# Fitting a minibinder to a bacterial four-helix bundle

A tryptophan offers its broad indole ring from one helix of the target, a four-helix bundle protein from Gammaproteobacteria. Leucines and charged side chains share the same face.

Target sequence, possibly one domain of the protein: MTTNQLPEIAKKAERLLIDIEQAVRGFVRYHKYTLGTDLRTQAMAIVRLCHRAWRDRSRQLHWVSELIWAIDELKLSLQLGSQLKAFKNFSQFERLIRAAEEVGRSAGGWKRQLHRKGQNSGTAPGRERAQILSGQATSTRGVNP

Starting minibinder, 69 residues: MTREEQFRELLKVAREGFRMARRGPSPEDYERLFRKIRRLARGTDDPEIRRSYRRLYRYFRYLQRRQQQ

In silico complex, binder last:
């Protein structure tokens, strides 16, 4: 039996999904089945992409790039929810956005690590292609109302 | 249009924008999105929804700059 420990990012993503599920249970009906559905779907996709990136070694950079897109989408949805007062209070929103940002920082670090691995085997000019919003710089730029 | 309908439309626009951005969009794709966002922002008298459209606009403008040469 080969025991590959799930990476820490997957554990963070699973915790985020749990926290999202708990928050959505408290939404009023018209947020629950619109924004709530979006948040749950997006959080589940993040978990799936973490596992896919871990298991599909031949396409890891691709899956981590998709993961970063999914994290950015969740962060935007959380910000819209805060703007529209879907959360119980600001503290609930703040815990969720901070958890999403932490997953994003981990995904960005993972992507940079994969880029360095590719550069060690040759010239790898493609780093910028996949560095959209979920990297370190993006998580601080795109969140203000 | 009710506040609930406007909220649904806002979320739909956000989803459309992400789907577009992930496909390697052209400058014209972005301009169509921006025109839609501006129209919807002008068409609401709800300041929270208008601010949310402005957030979407800034966000997708930022994406456009990062994705284009």
């Amino acid at each position: 039996m080969t025991t590959n420990q799930l990476p820490e990012i997957a554990k963070k993503a699973e915790r985020l999904l749990i926290d999202i599920e708990q928050a959505v249970r408290g939404f009023v009906r018209y947020h629950k089945y619109t924004l709530g559905t979006d948040l749950r779907t997006q959080a589940m996709a993040i978990v799936r992409l973490c596992h896919r990136a871990w298991r599909d070694r031949s396409r890891q950079l691709h899956w981590v790039s998709e993961l970063i897109w999914a994290i950015d989408e969740l962060k935007l949805s959380l910000q819209l929810g805060s703007q529209l007062k879907a959360f119980k209070n600001f503290s609930q929103f703040e815990r969720l956005i901070r958890a999403a940002e932490e997953v994003g920082r981990s995904a960005g670090g993972w992507k940079r690590q994969l880029h360095r691995k590719g550069q060690n085997s040759g010239t790898a000019p493609g780093r910028e292609r996949a560095q959209i919003l979920s990297g370190q710089a993006t998580s601080t730029r795109g969140v203000n109302p | 249009m009710t506040r609930e309908e406007q909220f649904r439309e806002l979320l739909k626009v956000a989803r459309e924008g992400f789907r577009m951005a992930r496909r390697g969009p052209s400058p014209e794709d972005y301009e169509r999105l921006f025109r839609k966002i501006r129209r919807l922002a002008r068409g609401t008298d709800d300041p929270e929804i208008r601010r949310s459209y402005r957030r979407l606009y800034r966000y997708f403008r930022y994406l456009q700059r990062r994705q284009q040469q």

Every structure here is computed, and every outcome is inferred from those models rather than measured.

The binder engages through helices 1 and 3. Its Phe18, Ala21, Arg22 and Leu63 gather around the target's Trp69, while its Arg15, Arg22 and Glu48 form salt bridges with the target's Asp38, Glu66 and Lys85, respectively. Each mutant is made from, and compared with, the incumbent, the best design so far.

## 1. E48N

E48N is expected to hurt badly. The binder's Glu48, on helix 3, pairs with the target's Lys85; with neutral asparagine, the complex cannot be modelled confidently. Asparagine may fail because it offers neither a charge nor much nonpolar surface.

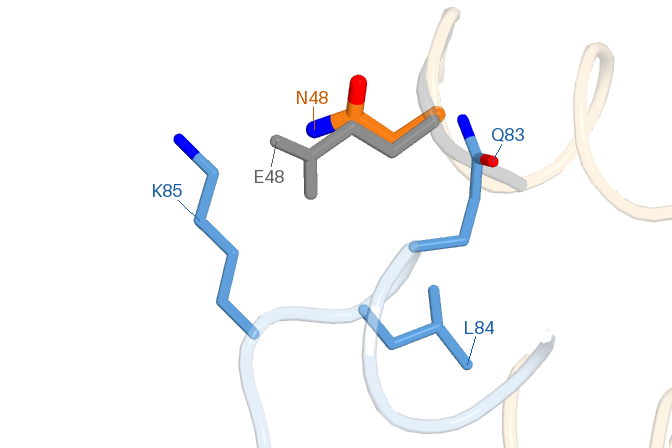
E48N laid onto the earlier pose, with the old side chain gray, the new one orange, and the target's Gln83, Leu84 and Lys85 blue. Each close-up shows one of several predicted models, with close polar atoms joined by dashes; the text goes by what most predictions agree on, which may be fewer bonds.

## 2. R3I/Y62W

R3I/Y62W ranks higher and becomes the incumbent. Neither side chain at binder position 3 holds a steady contact. On helix 3, Tyr62 lies against the target's Leu133, whereas the larger tryptophan meets Gly142, and the binder's Tyr59 gains the target's Val143. Packing on this C-terminal stretch may contribute, but the swaps cannot be credited separately.

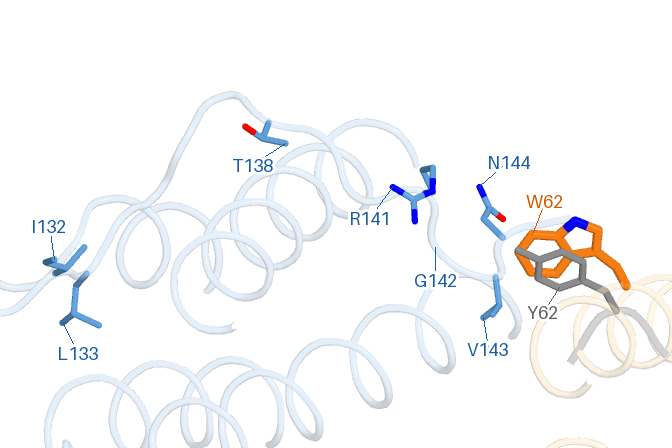
Y62W with target residues including Leu133, Gly142 and Val143.

## 3. A21F/Y59M

A21F/Y59M ranks far lower. Alanine at binder position 21 nestles against the target's Trp69, which phenylalanine only grazes. Met59 keeps the target's Leu76 but loses Val143, and the binder's Arg55, Leu56 and Trp62 each lose packing. Either swap could be unsettling helix 3.

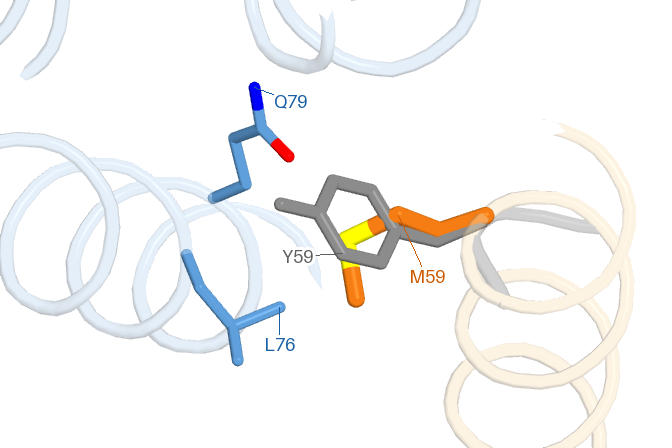
Y59M near the target's Leu76 and Gln79, with the old binder laid onto the new pose.

## 4. R15T

R15T is expected to hurt considerably. Arg15 reaches from binder helix 1 to the target's Asp38; short, uncharged threonine merely brushes the target's Glu73. Contacts with the target's Gly142 and Val143 also vanish. The salt bridge probably helps anchor the binder.

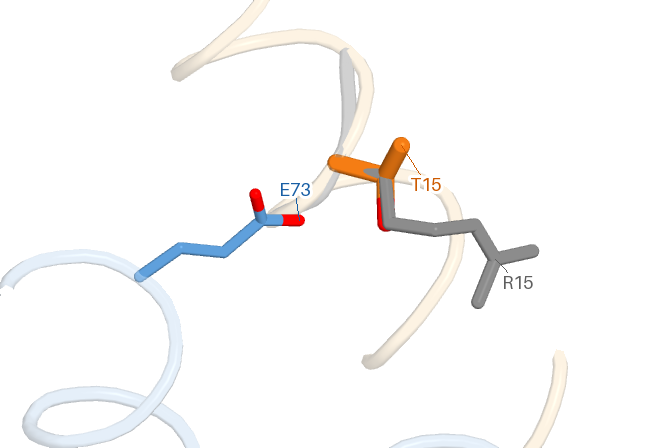
R15T near the target's Glu73, with the old binder laid onto the new pose.

## 5. A21M/R51E

A21M/R51E ranks lower. The binder's Met21 still rests on the target's Trp69, and Glu51 packs on the target's Gln83, which arginine hardly reaches. However, helix 3 loses packing on the target's Gln79, Gly142 and Val143, perhaps outweighing that gain.

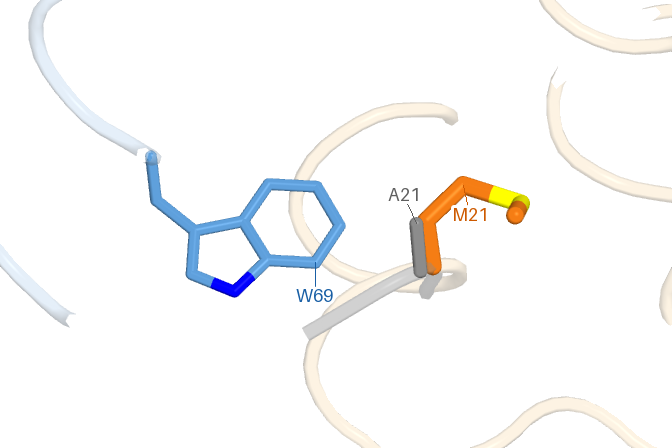
A21M beside the target's Trp69.

## 6. E48D/Y59F

E48D/Y59F ranks about level, so the incumbent stays. The binder's Glu48 by now only skims the target's Lys85, and aspartate restores the salt bridge, although the binder's Arg51 comes near that same positive charge. Phe59 retains the target's Leu76 but not Val143, and contacts with the target's Gln83 and Gly142 are lost. Gains and losses may cancel.

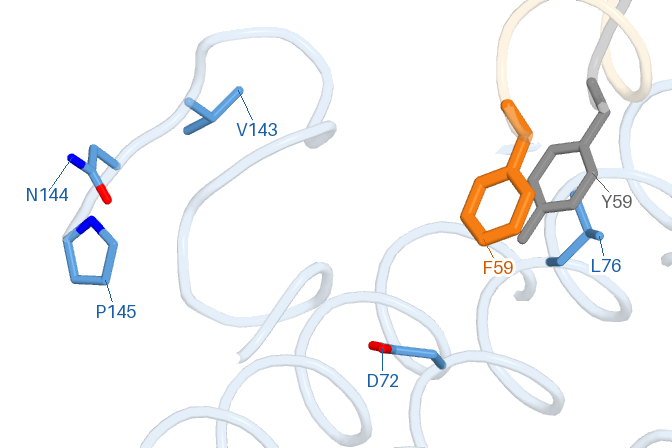
Y59F with target residues including Asp72, Leu76 and Val143.

## 7. E48L

E48L is expected to help and is carried forward. Where the binder's glutamate lightly touches the target's Gln83, Leu84 and Lys85, leucine packs on Lys85. Lysine has a hydrocarbon stem beneath its charge, which plausibly suits a nonpolar partner. The gain comes despite the binder's Tyr59 losing the target's Val143.

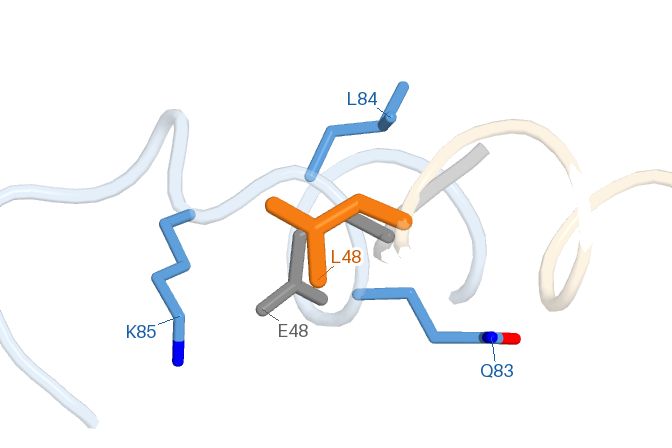
E48L beside the target's Gln83, Leu84 and Lys85.

## 8. R8T/F18Y

With R8T/F18Y, the design ranks much lower. On helix 1, Thr8 gives up most of arginine's contact with the target's Thr34. Tyr18 keeps phenylalanine's target partners, Trp69, Asp72, Glu73 and Leu76, and adds a hydrogen bond to the Asp72 backbone. Yet the pose shifts, and the binder's Arg55 loses its hydrogen bond to the target's Gln83. Accommodating the hydroxyl may displace the binder, though the shorter residue 8 could equally be responsible.

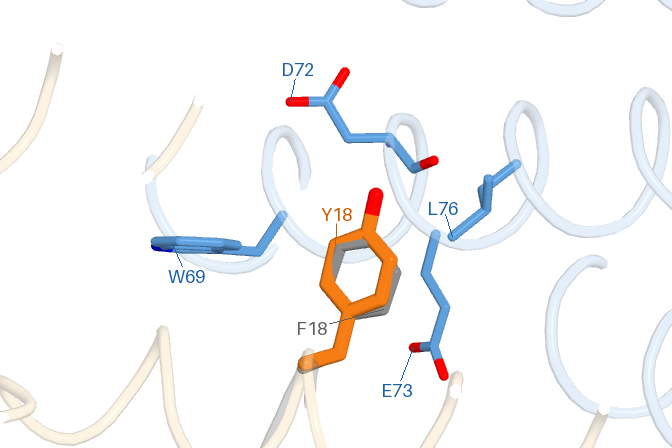
F18Y among the target's Trp69, Asp72, Glu73 and Leu76.

## 9. A21L

A21L ranks far below the incumbent. Leucine packs on the target's Trp69, as alanine does, but the binder's Leu63 loses that ring. The two branched side chains may compete for the same space.

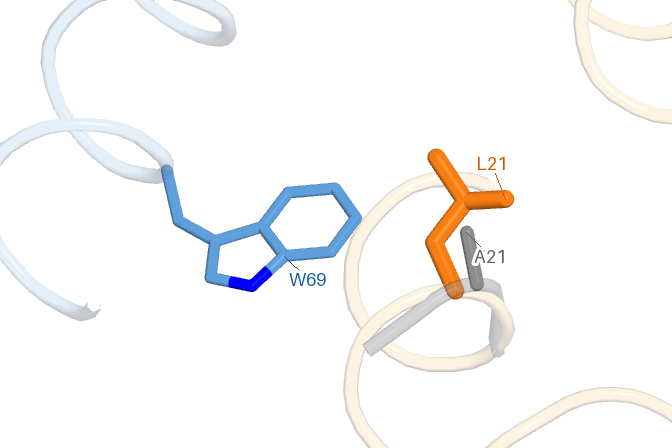
A21L beside the target's Trp69, with the old binder laid onto the new pose.

## 10. L11M/R51Y

L11M/R51Y is expected to hurt substantially. Binder position 11 trades the target's Thr34 for Asp38 and Leu80 while keeping Leu35. Tyr51 packs more firmly than arginine on the target's Gln83, but the binder's Arg55 stops hydrogen-bonding to it. That exchange may be costly, though the contacts hardly explain so large a drop.

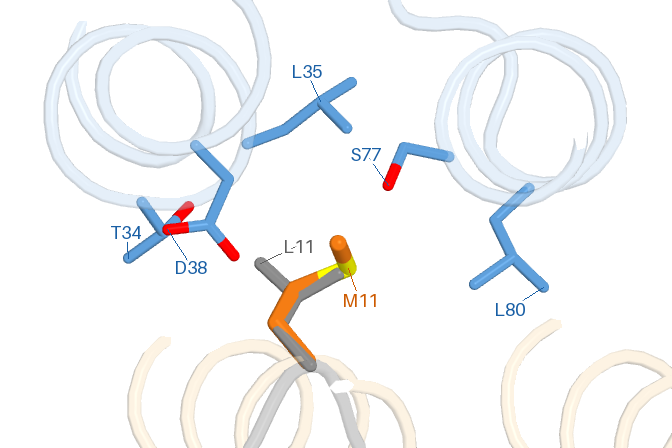
L11M with target residues including Thr34, Leu35, Asp38 and Leu80.

## 11. R55Q

R55Q is expected to make little difference and is not kept. The binder's Arg55 packs on the target's Gln79 and Gln83 and hydrogen-bonds to the latter; glutamine meets the target's Val143 instead. That hydrogen bond thus appears dispensable, so its loss alone probably does not explain earlier setbacks.

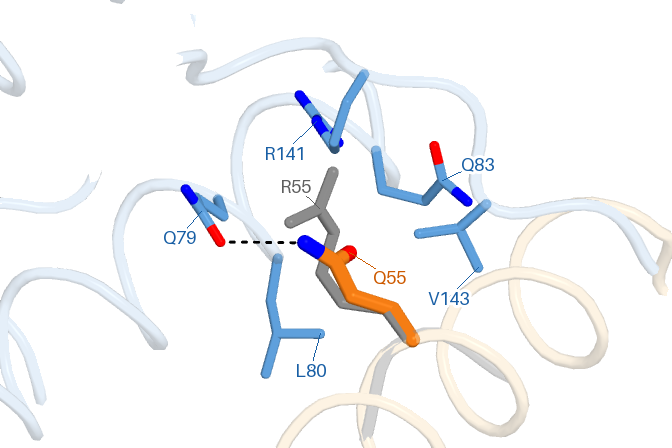
R55Q with the target's Gln79, Gln83 and Val143, the old binder laid onto the new pose.

## 12. F7L/A14V

F7L/A14V ranks higher and takes over as incumbent. Leu7 keeps phenylalanine's target partners, Tyr30, His31 and Leu84, and adds Thr34. Val14 lightly touches the target's Glu73, Leu76, Ser77 and Leu80, where alanine grazes only Leu80.

The binder's Ile3, Leu11 and Arg55 gain packing on the target's Tyr30, Asp38 and Leu80, respectively, while its Leu10 loses the target's Leu84. Trimming one side chain and enlarging another may seat helix 1 better, but their shares are unknown.

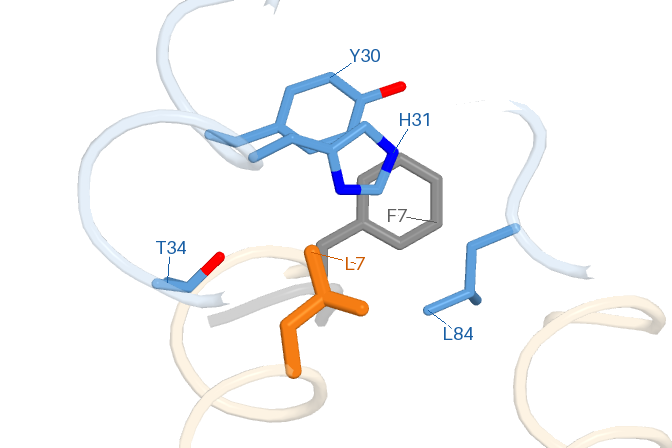
F7L among the target's Tyr30, His31, Thr34 and Leu84.

## 13. L7I/S52A

L7I/S52A ranks alongside the incumbent, which stays. Isoleucine at binder position 7 keeps the target's Tyr30, His31 and Thr34 but misses Leu84. Ala52, like serine, just skims the target's Leu80, Gln83 and Leu84, and the binder's Leu56 loses Leu80. These conservative swaps seem tolerated despite thinner packing.

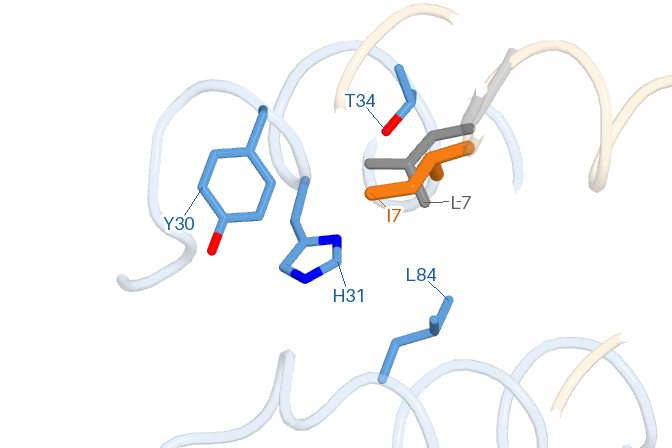
L7I among the target's Tyr30, His31, Thr34 and Leu84.

## 14. A21L/L63M

A21L/L63M leaves the ranking about unchanged and is not adopted. Both binder positions pack on the target's Trp69 before and after. Flexible methionine may make room for Leu21, which fared poorly alone, although the incumbent has also changed since then.

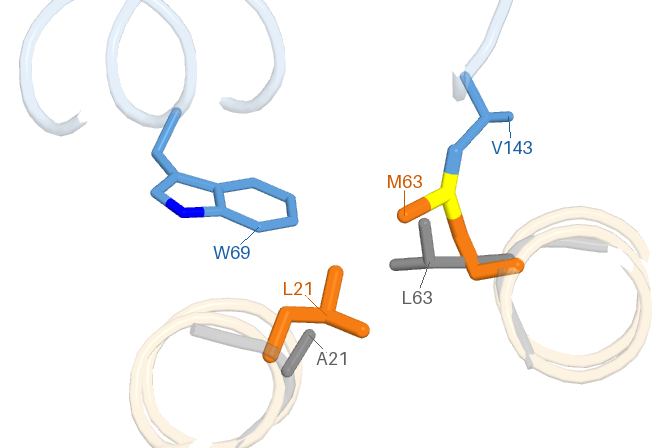
L63M and A21L with the target's Trp69 and Val143.

## 15. R51A/R55Y

R51A/R55Y is expected neither to help nor to hurt, and is set aside. Binder position 51 scarcely reaches the target's Gln83 either way. Tyr55 exchanges arginine's hydrogen bonds to the target's Gln79 and Gln83 for packing on Leu76 and Gln79. The binder's Phe60 gains the target's Leu76, while its Leu63 loses Trp69. Nonpolar contact may offset the missing polar bonds.

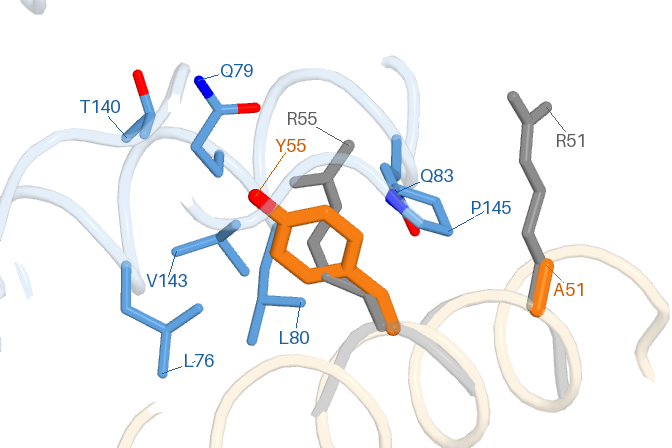
R55Y and R51A with the target's Leu76, Gln79 and Gln83, the old binder laid onto the new pose.

## 16. L63V/R66L

L63V/R66L ranks about the same, leaving the incumbent in place. The binder's Val63, though smaller than leucine, still packs on the target's Trp69. Arg66 only grazes the target's Arg141, so leucine's lack of steady contact probably costs little. Farther off, the binder's Leu7 loses the target's His31 and Leu84.

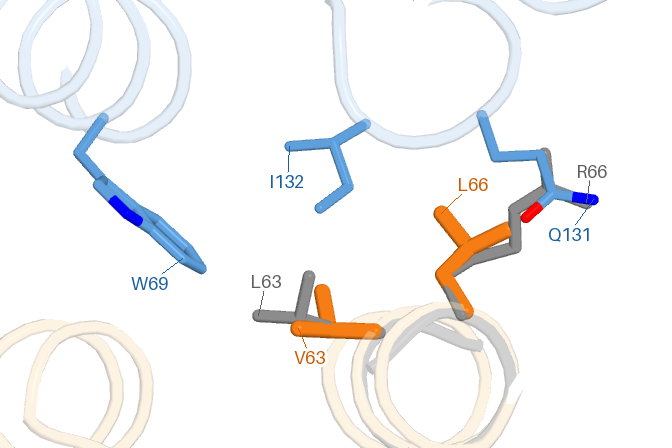
R66L and L63V with the target's Trp69, Gln131 and Ile132.

## What this target wants

The best design is mutant 12, carrying R3I, F7L, A14V, E48L and Y62W. It ranks far above the start, with a confidently predicted interface.

Final sequence: MTIEEQLRELLKVVREGFRMARRGPSPEDYERLFRKIRRLARGTDDPLIRRSYRRLYRYFRWLQRRQQQ

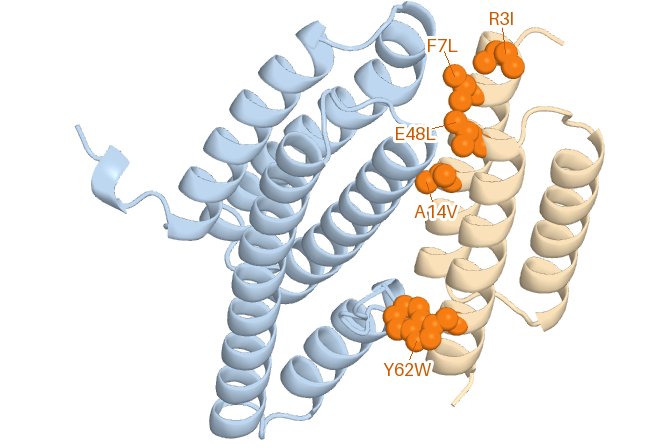
The final complex, target pale blue and binder pale orange, with side chains that differ from the start as orange spheres.

On binder helix 1, the predictions favor aliphatic residues at 7 and 11 against the target's Tyr30–Leu35 patch, with valine at 14 alongside Leu7, and arginine at 15 for the target's Asp38. They favor keeping Phe18 and a small Ala21 by the target's Trp69. The binder's Arg22, which bridges to the target's Glu66, and Leu56, on the target's Leu76 and Leu80, are never varied.

On helix 3, they favor leucine at 48 against the target's Leu84 and Lys85, an aromatic ring at 59 on the target's Leu76, and a nonpolar side chain at 63 on its Trp69. Binder positions 55 and 66 look permissive.

The predictions argue against asparagine at 48, threonine at 15, and extra bulk at 21 without room made nearby. R8T/F18Y and L11M/R51Y are disfavored as pairs, a reminder that an added contact need not improve predicted binding.